User: How does this nanobody sit on its target, a Bacillus metallo-endopeptidase of the ImmA/IrrE family?

Target: MFFQTILLSSINAINLEGMLHMLNTYTQSHLEDWIERFLRGKQITSPSDLELIELCRKMNIFIVQHEKRTCMTEICGVYVVSIDSRSDPFQQRCELAHELWHILIEGGNNAAMPLQWKQYQEYKANYFSYHFCIPTFMLKNLSLPADQNKAALLVADIFKVTCEFAKHRLKIYFNKLSRR

Starting design: EVQLLESGGGEVQPGGSLRLSCAASGFTFSTYQMSWYRQAPGKQREWVSTIRQLGLIAYAESVKGRFTISRDNAKNTLYLQMSSLRAEDTAVYYCAASLTSDDDSNLPPGSDRTYWGQGTLVTVKP

Predicted structure:
């Protein structure tokens, strides 16, 4: 897939060929494939389509806002996410995506599990959230600046996440893009 | 040293207007996300508005259409133009600057380090 910039006519053939090669050798993980199928199956194909609160409403996941730390509970088979109303919307979005791991993949509460298992599940929830908020199939359609800090600011604005979140996602993405 | 100093608070009648300012120093202002928060008596601090480094703006639903956030990177100053003020807007208003740490491995995903000002009081008379 091609990417283009405002200055596409000034890109020499060597730079374009090198970038096309890197994109052509990118292999999506099982998680990336699952997220792509899940989102496309719900007609979510662009960053502006990825409205997490509306997605939750359509999935009968109830969202409430309280002045306390974001968390998820399950009551009689109904999932409720309590979003920290004190945070700005970019942090709220990152936190909601984290809780969606526990609902969509893990399948609920893990309060009775050993601490080491809980820490592992929290690691996986964070990793999921990076890819769910910034899906690979949407990310690779963007023309990103070469400066990684500028790229992070742009991605954070497009996908409505915090800048630190975008930096982490891009670090994963660029590391994988440069491998053979 | 990061310093944020709010000003422009005061008393105003319902329907009135105020302009808050936040003078920043000790960092490269243009590289920070800037926000306004407020804390009413007896309540926890709540988010009001954010202006991001590239100019993306967001508002809390309770202030949309009445408040306007802006920044002047040449003057290192954040502004909040408040109009159509209501009694429920009475609060101490805080300026916040969010820094992305390059080496902060201990922060949760999605967290930015935040610096806070001392606040400026806005009172809307009943």
């Amino acid at each position: 897939m091609f990417f283009q910039t405002i200055l596409l006519s000034s890109i020499n053939a060597i730079n374009l060929e090198g970038m096309l090669h890197m994109l052509n050798t990118y292999t999506q993980s099982h998680l990336e494939d699952w997220i792509e199928r899940f989102l496309r199956g719900k007609q979510i194909t662009s960053p502006s389509d990825l409205e997490l609160i509306e997605l939750c409403r359509k999935m009968n996941i109830f969202i409430v806002q309280h002045e306390k730390r974001t968390c998820m509970t399950e009551i009689c088979g109904v999932y409720v996410v309590s979003i920290d109303s004190r945070s700005d919307p970019f942090q709220q979005r990152c936190e909601l995506a984290h809780e969606l791991w526990h609902i969509l993949i893990e399948g609920g509460n893990n309060a009775a599990m050993p601490l080491q298992w809980k820490q592992y599940q929290e690691y996986k929830a964070n990793y999921f959230s990076y890819h769910f908020c910034i899906p690979t199939f949407m990310l690779k359609n963007l023309s990103l600046p070469a400066d990684q800090n500028k790229a992070a600011l742009l991605v954070a604005d497009i996908f409505k996440v915090t800048c630190e979140f975008a930096k982490h996602r891009l670090k994963i993405y660029f590391n994988k893009l440069s491998r053979r | 040293e990061v310093q944020l100093l709010e000003s422009g608070g005061g008393e105003v009648q319902p329907g009135g207007s105020l302009r808050l300012s936040c003078a920043a120093s000790g960092f490269t202002f243009s590289t920070y996300q800037m926000s306004w928060y407020r804390q009413a008596p007896g309540k926890q601090r709540e988010w009001v508005s954010t202006i991001r480094q590239l100019g993306l703006i967001a508002y809390a639903e309770s202030v949309k259409g009445r408040f306007t956030i802006s920044r002047d990177n040449a003057k290192n100053t954040l502004y909040l133009q408040m109009s159509s003020l209501r009694a429920e807007d009475t609060a101490v208003y805080y300026c916040a600057a969010s820094l992305t740490s390059d080496d902060d491995s201990n922060l949760p995903p999605g967290s930015d380090r935040t610096y806070w000002g001392q606040g400026t009081l806005v009172t809307v008379k009943p």

Model: With each chain numbered sequentially, the binder's CDR2 lies against target Phe90 and the stretch from Leu153 to Val161. CDR3 meets target Tyr130, Thr162, Glu164 and Lys167, while CDR1 and the framework reach the target around Asp88. All structures and outcomes here are computed, and none has been checked by experiment.

User: What does mutating threonine 100 to leucine do? This CDR3 residue rests against target Glu164 and Lys167.

Model: The candidate ranks far better and becomes the best design so far. Leu100 keeps both contacts and adds target Asn149, Leu153 and Cys163. A larger nonpolar side chain probably fills this patch more fully, although binder Gln33, Gln44 and Thr50 lose contacts with target Asp88, Glu67 and Phe90, respectively.

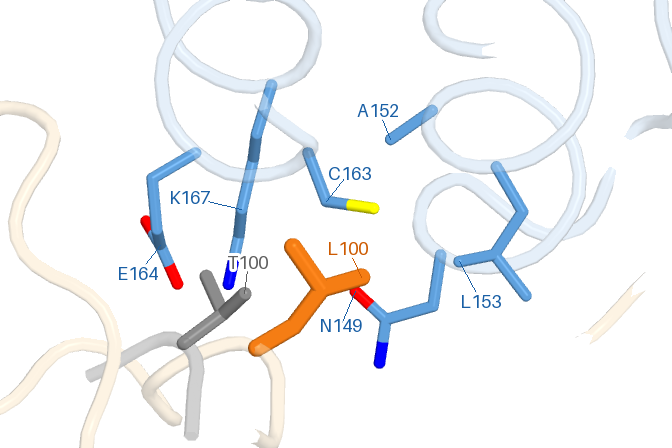
Threonine 100 (gray) to leucine (orange), with target residues including Asn149, Leu153 and Cys163 in blue. Only one of the repeated predictions is pictured each time, with dashes for its possible hydrogen bonds; the discussion ignores those that don't recur across predictions.

User: What about leucine 100 to proline with glycine 110 to threonine? Leu100 holds that patch, while Gly110, also in CDR3, only grazes target Thr162 and Phe165.

Model: This ranks better, and both mutations carry forward. Pro100 touches just Cys163 and Glu164 on the target. Thr110 lies against target Phe165 and hydrogen-bonds to Gln91 and, through its backbone, Thr162. Binder Gln33 and Thr50 regain their contacts. Proline may stiffen the loop while threonine anchors it, but their contributions cannot be separated.

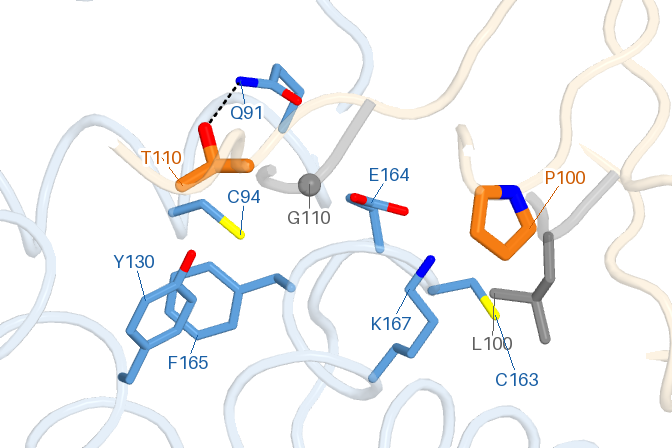
Leucine 100 to proline and glycine 110 to threonine, with target Gln91, Cys163, Glu164 and Phe165.

User: Suppose we mutate glutamine 53 to tryptophan and threonine 110 to tryptophan. Gln53 in CDR2 touches target Leu153, and Thr110 makes the bonds just described.

Model: The pair ranks far worse and is dropped. No reliable pose emerges, so crowding by either large ring is only a guess.

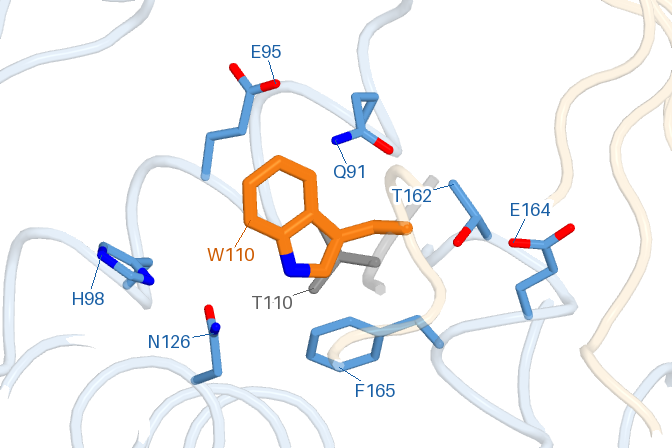
Threonine 110 to tryptophan, with target Gln91, Thr162 and Phe165.

User: How does serine 101 to alanine fare? The backbone of this CDR3 residue hydrogen-bonds to target Glu164 and Lys167.

Model: It ranks far worse, and the binder cannot be placed with confidence. Alanine has the same backbone, so those contacts do not explain the result. Perhaps the serine hydroxyl helps shape the loop.

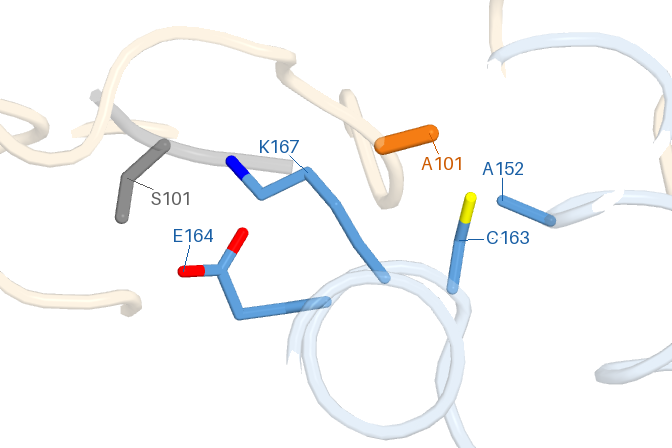
Serine 101 to alanine, overlaid on the earlier pose beside target Glu164 and Lys167.

User: And arginine 52 to leucine with leucine 107 to arginine? Arg52 in CDR2 lies against target Phe90 and Ala156, hydrogen-bonds to the backbones of Ala156 and Val161, and forms a salt bridge with Asp157. Leu107 in CDR3 touches target Tyr123.

Model: This candidate ranks far worse and has no dependable pose. Leucine cannot supply arginine's charge or side-chain hydrogen bonds, a plausible cause, though binder Arg107 may contribute.

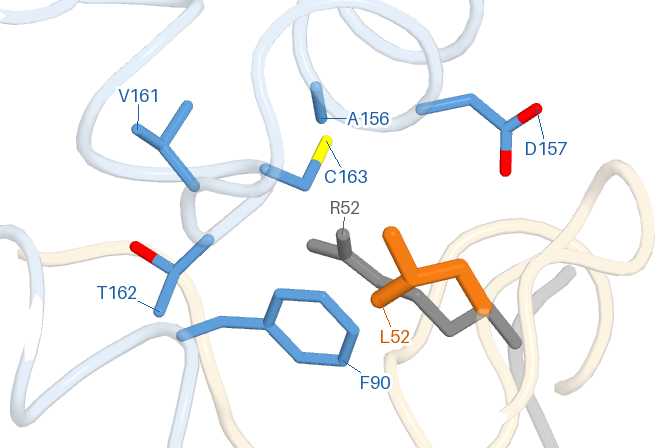
Arginine 52 to leucine, with target Phe90, Ala156, Asp157 and Val161.

User: What happens with proline 100 to serine plus leucine 107 to aspartate? The old residues touch target Cys163 and Glu164, and Tyr123, respectively.

Model: Together they rank far worse. Ser100 keeps only target Cys163, and Asp107 finds no lasting partner. Binder Leu54 gains target Asp157, but binder Leu56 leaves target Lys160, and binder Thr110 loses both hydrogen bonds. Replacing nonpolar residues with polar ones may unsettle CDR3, with either mutation responsible.

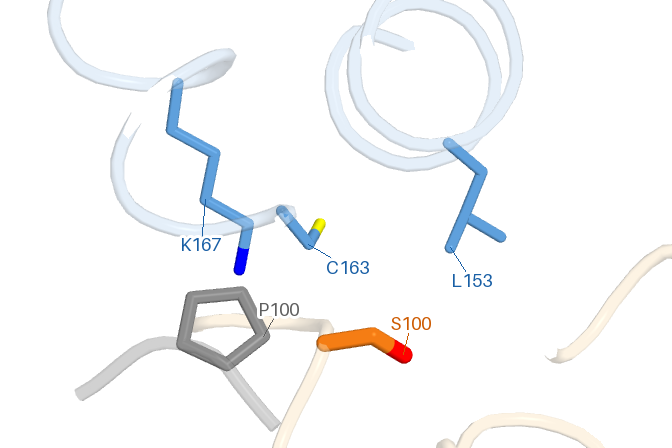
Proline 100 to serine, with the old binder overlaid on the new pose near target Leu153, Cys163 and Lys167.

User: Leu54 in CDR2 rests on target Leu153. What about leucine 54 to phenylalanine?

Model: That ranks far worse, leaving the binder's placement uncertain. Both side chains are hydrophobic, so the ring's size or shape may fit poorly against this target helix.

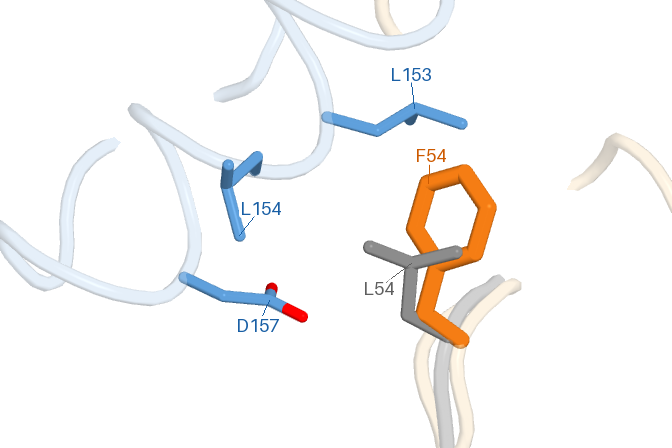
Leucine 54 to phenylalanine, overlaid on the earlier pose beside target Leu153, Leu154 and Asp157.

User: What of proline 109 to arginine? Its backbone, in CDR3, hydrogen-bonds to target Tyr130.

Model: It ranks worse than the best design so far. Arg109 contacts target Glu95 instead, and binder Thr110 loses its backbone bond to target Thr162. Proline's rigidity may help position its neighbor.

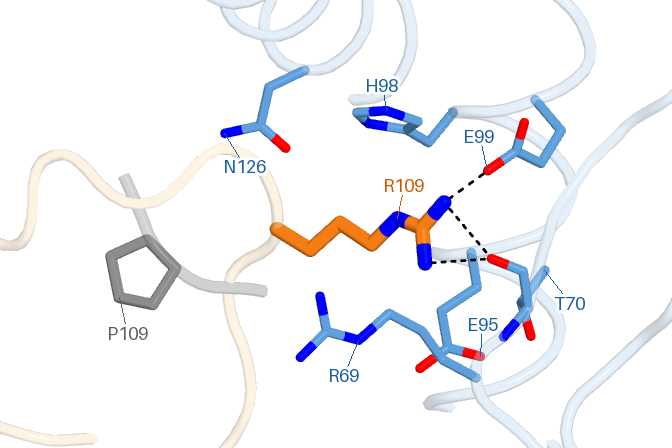
Proline 109 to arginine, with the old binder overlaid on the new pose near target Glu95, His98 and Glu99.

User: How about leucine 107 to glycine with threonine 110 to tryptophan? Leu107 meets target Tyr123, and Thr110 meets target Gln91, Thr162 and Phe165.

Model: The ranking is about the same, so neither mutation is kept. Gly107 makes no stable contact. Trp110 gives up target Gln91 but keeps the Thr162 bond and spreads across Cys94, Glu95, His98 and Phe165, so gains may offset losses. Since tryptophan can fit here, binder Trp53 becomes the likelier problem in the double-tryptophan candidate.

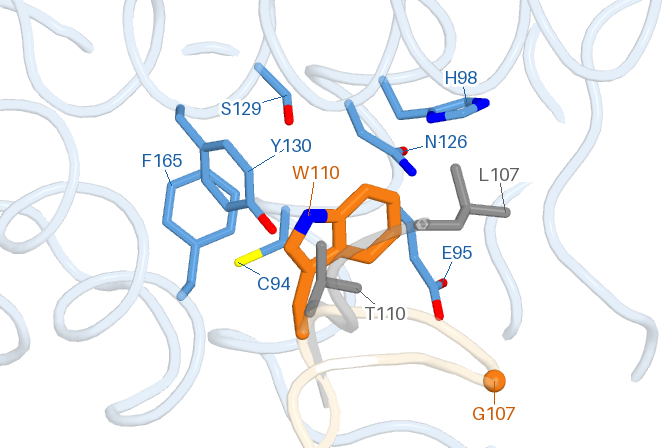
Threonine 110 to tryptophan and leucine 107 to glycine, with target Cys94, Glu95, His98 and Phe165.

User: In CDR1, Gln33 hydrogen-bonds to target Asp88. What does glutamine 33 to histidine do?

Model: The mutation ranks far worse and yields no trustworthy pose. A shorter, stiffer side chain may be unable to reproduce glutamine's bonding geometry.

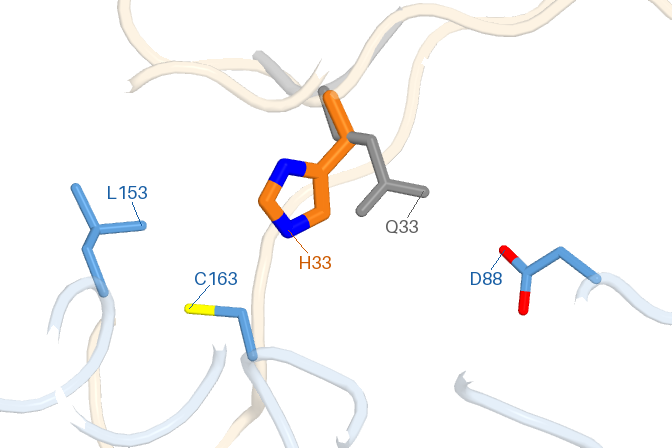
Glutamine 33 to histidine, overlaid on the earlier pose with target Asp88, Leu153 and Cys163.

User: And leucine 54 to tyrosine, at the contact with target Leu153?

Model: Tyrosine ranks far worse, with no settled placement. Taken with phenylalanine, this suggests the site suits a branched aliphatic side chain more than an aromatic ring.

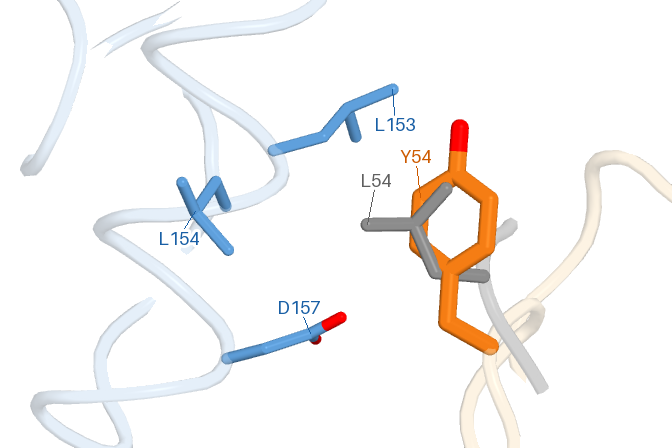
Leucine 54 to tyrosine, with target Leu153, Leu154 and Asp157.

User: What if we mutate proline 100 to aspartate, where it touches target Cys163 and Glu164?

Model: The candidate ranks far worse, and its contacts cannot be read reliably. Aspartate would put a negative charge beside target Glu164, on a patch that seems to prefer nonpolar side chains.

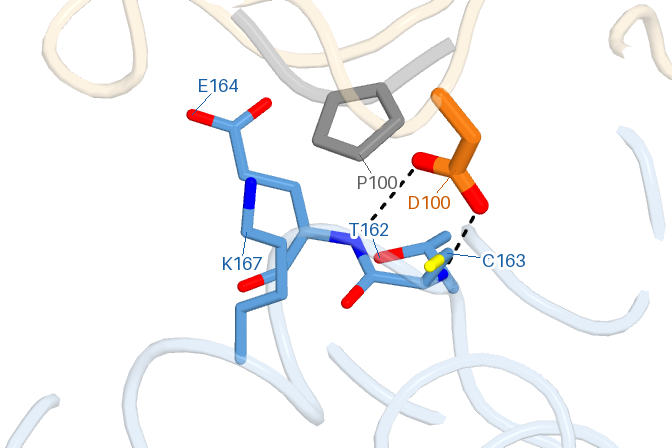
Proline 100 to aspartate, with target Cys163, Glu164 and Lys167.

User: How does arginine 52 to leucine do alone? The arginine engages target Phe90, Ala156, Asp157 and Val161.

Model: On its own it ranks far worse, without a convincing pose. The drop therefore needs no mutation at binder position 107, and probably reflects the loss of arginine's salt bridge and hydrogen bonds.

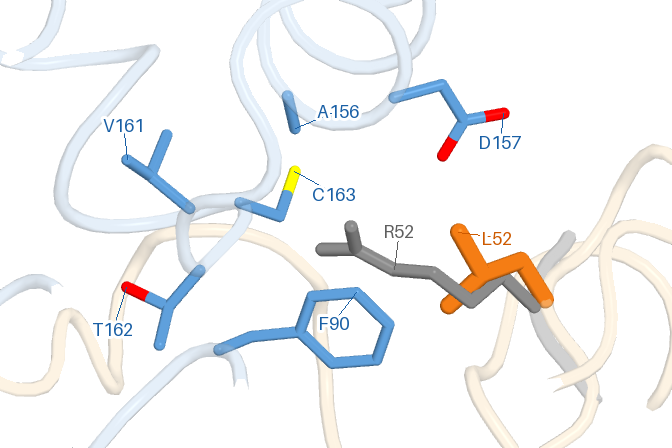
Arginine 52 to leucine, overlaid on the earlier pose with target Phe90, Ala156, Asp157 and Val161.

User: What about threonine 110 to asparagine? Thr110 bonds to target Gln91 and Thr162 and leans on Phe165.

Model: Asparagine ranks better, giving a new best design so far. Asn110 retains target Thr162 and Phe165 and trades the Gln91 bond for hydrogen bonds to Asn126, Tyr130 and His168, also resting against Tyr130. Its amide both donates and accepts hydrogen bonds, which likely suits this polar cluster.

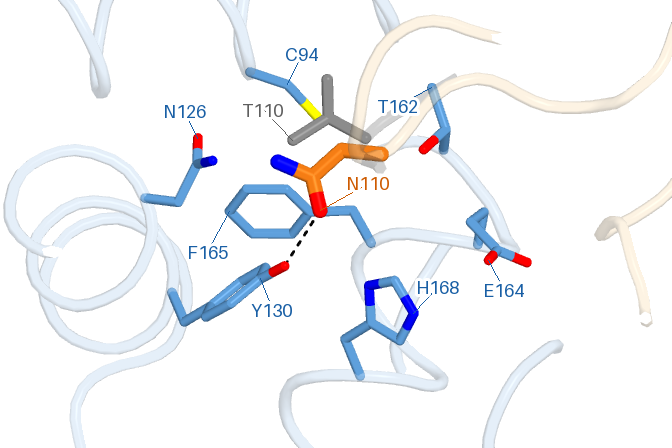
Threonine 110 to asparagine, with target Asn126, Tyr130, Phe165 and His168.

User: From there, what do proline 100 to serine and proline 109 to leucine do? Pro100 now touches target Cys163, Glu164 and Lys167, while Pro109 just brushes target Asn126.

Model: They rank far worse and are not kept. Ser100 retains those contacts and even adds hydrogen bonds, while Leu109 skims target Tyr130. However, binder Asn110 loses target Tyr130 and the Thr162 bond, and binder Asp104 nears the like-charged target Glu164. Removing the prolines may let the loop shift, though neither mutation is isolated.

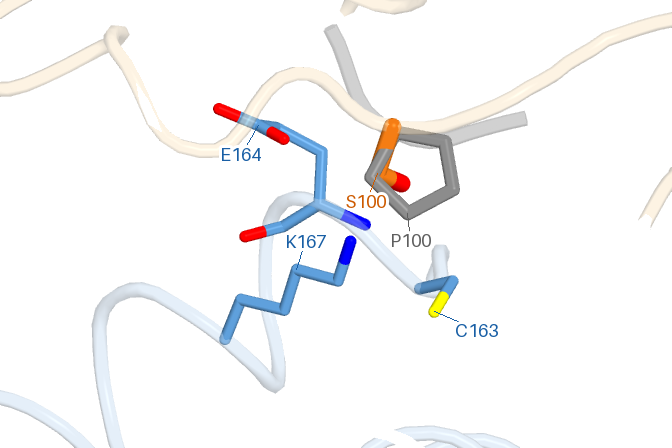
Proline 100 to serine, with target Cys163, Glu164 and Lys167.

User: And arginine 52 to asparagine with leucine 56 to phenylalanine? Arg52 has its network around target Asp157, and Leu56 in CDR2 lies against target Phe90, Asp157 and Lys160.

Model: This combination ranks far worse, with no clear pose. Asparagine is neutral and probably too short to replace arginine, and the ring at binder position 56 may add crowding.

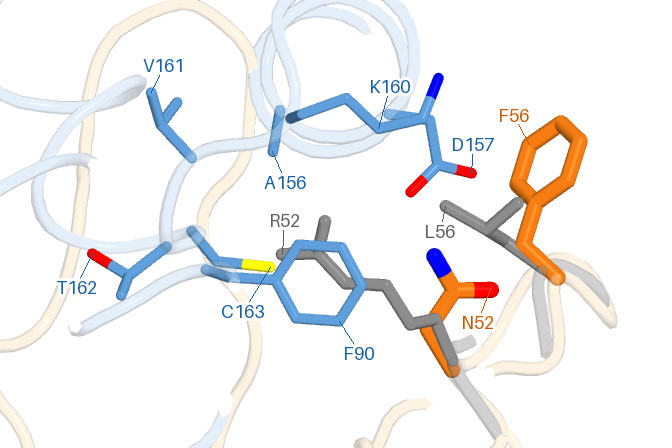
Arginine 52 to asparagine and leucine 56 to phenylalanine, overlaid on the earlier pose with target Phe90, Asp157 and Lys160.

User: Which design comes out best overall?

Model: The one that differs from the start by threonine 100 to proline and glycine 110 to asparagine. It ranks far better than the starting design, and its interface is predicted with confidence.

Its sequence is: EVQLLESGGGEVQPGGSLRLSCAASGFTFSTYQMSWYRQAPGKQREWVSTIRQLGLIAYAESVKGRFTISRDNAKNTLYLQMSSLRAEDTAVYYCAASLPSDDDSNLPPNSDRTYWGQGTLVTVKP

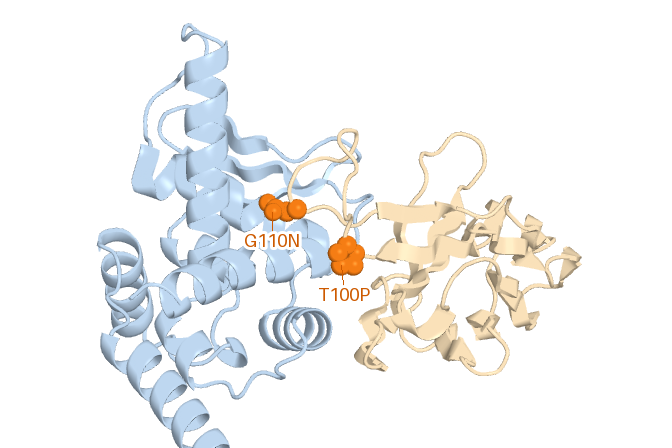
The whole complex, with the target pale blue, the binder pale orange and the changed side chains, Pro100 and Asn110, as orange spheres.

User: What does this target want from a binder?

Model: In CDR2, the predictions favor arginine at 52, pairing with target Asp157 and bonding to the nearby backbone, with leucines at 54 and 56 covering target Leu153 and Phe90. In CDR3, they favor a nonpolar residue at 100, proline or leucine, against target Cys163 and Glu164, and asparagine at 110 to reach target Asn126, Tyr130 and His168. They also favor keeping binder Gln33, Ser101 and Pro109.

They disfavor aromatic rings at binder position 54, a negative charge at 100 and replacing Arg52. Serine at 100 and tryptophan at 53 also look unfavorable, though both appear only alongside other mutations.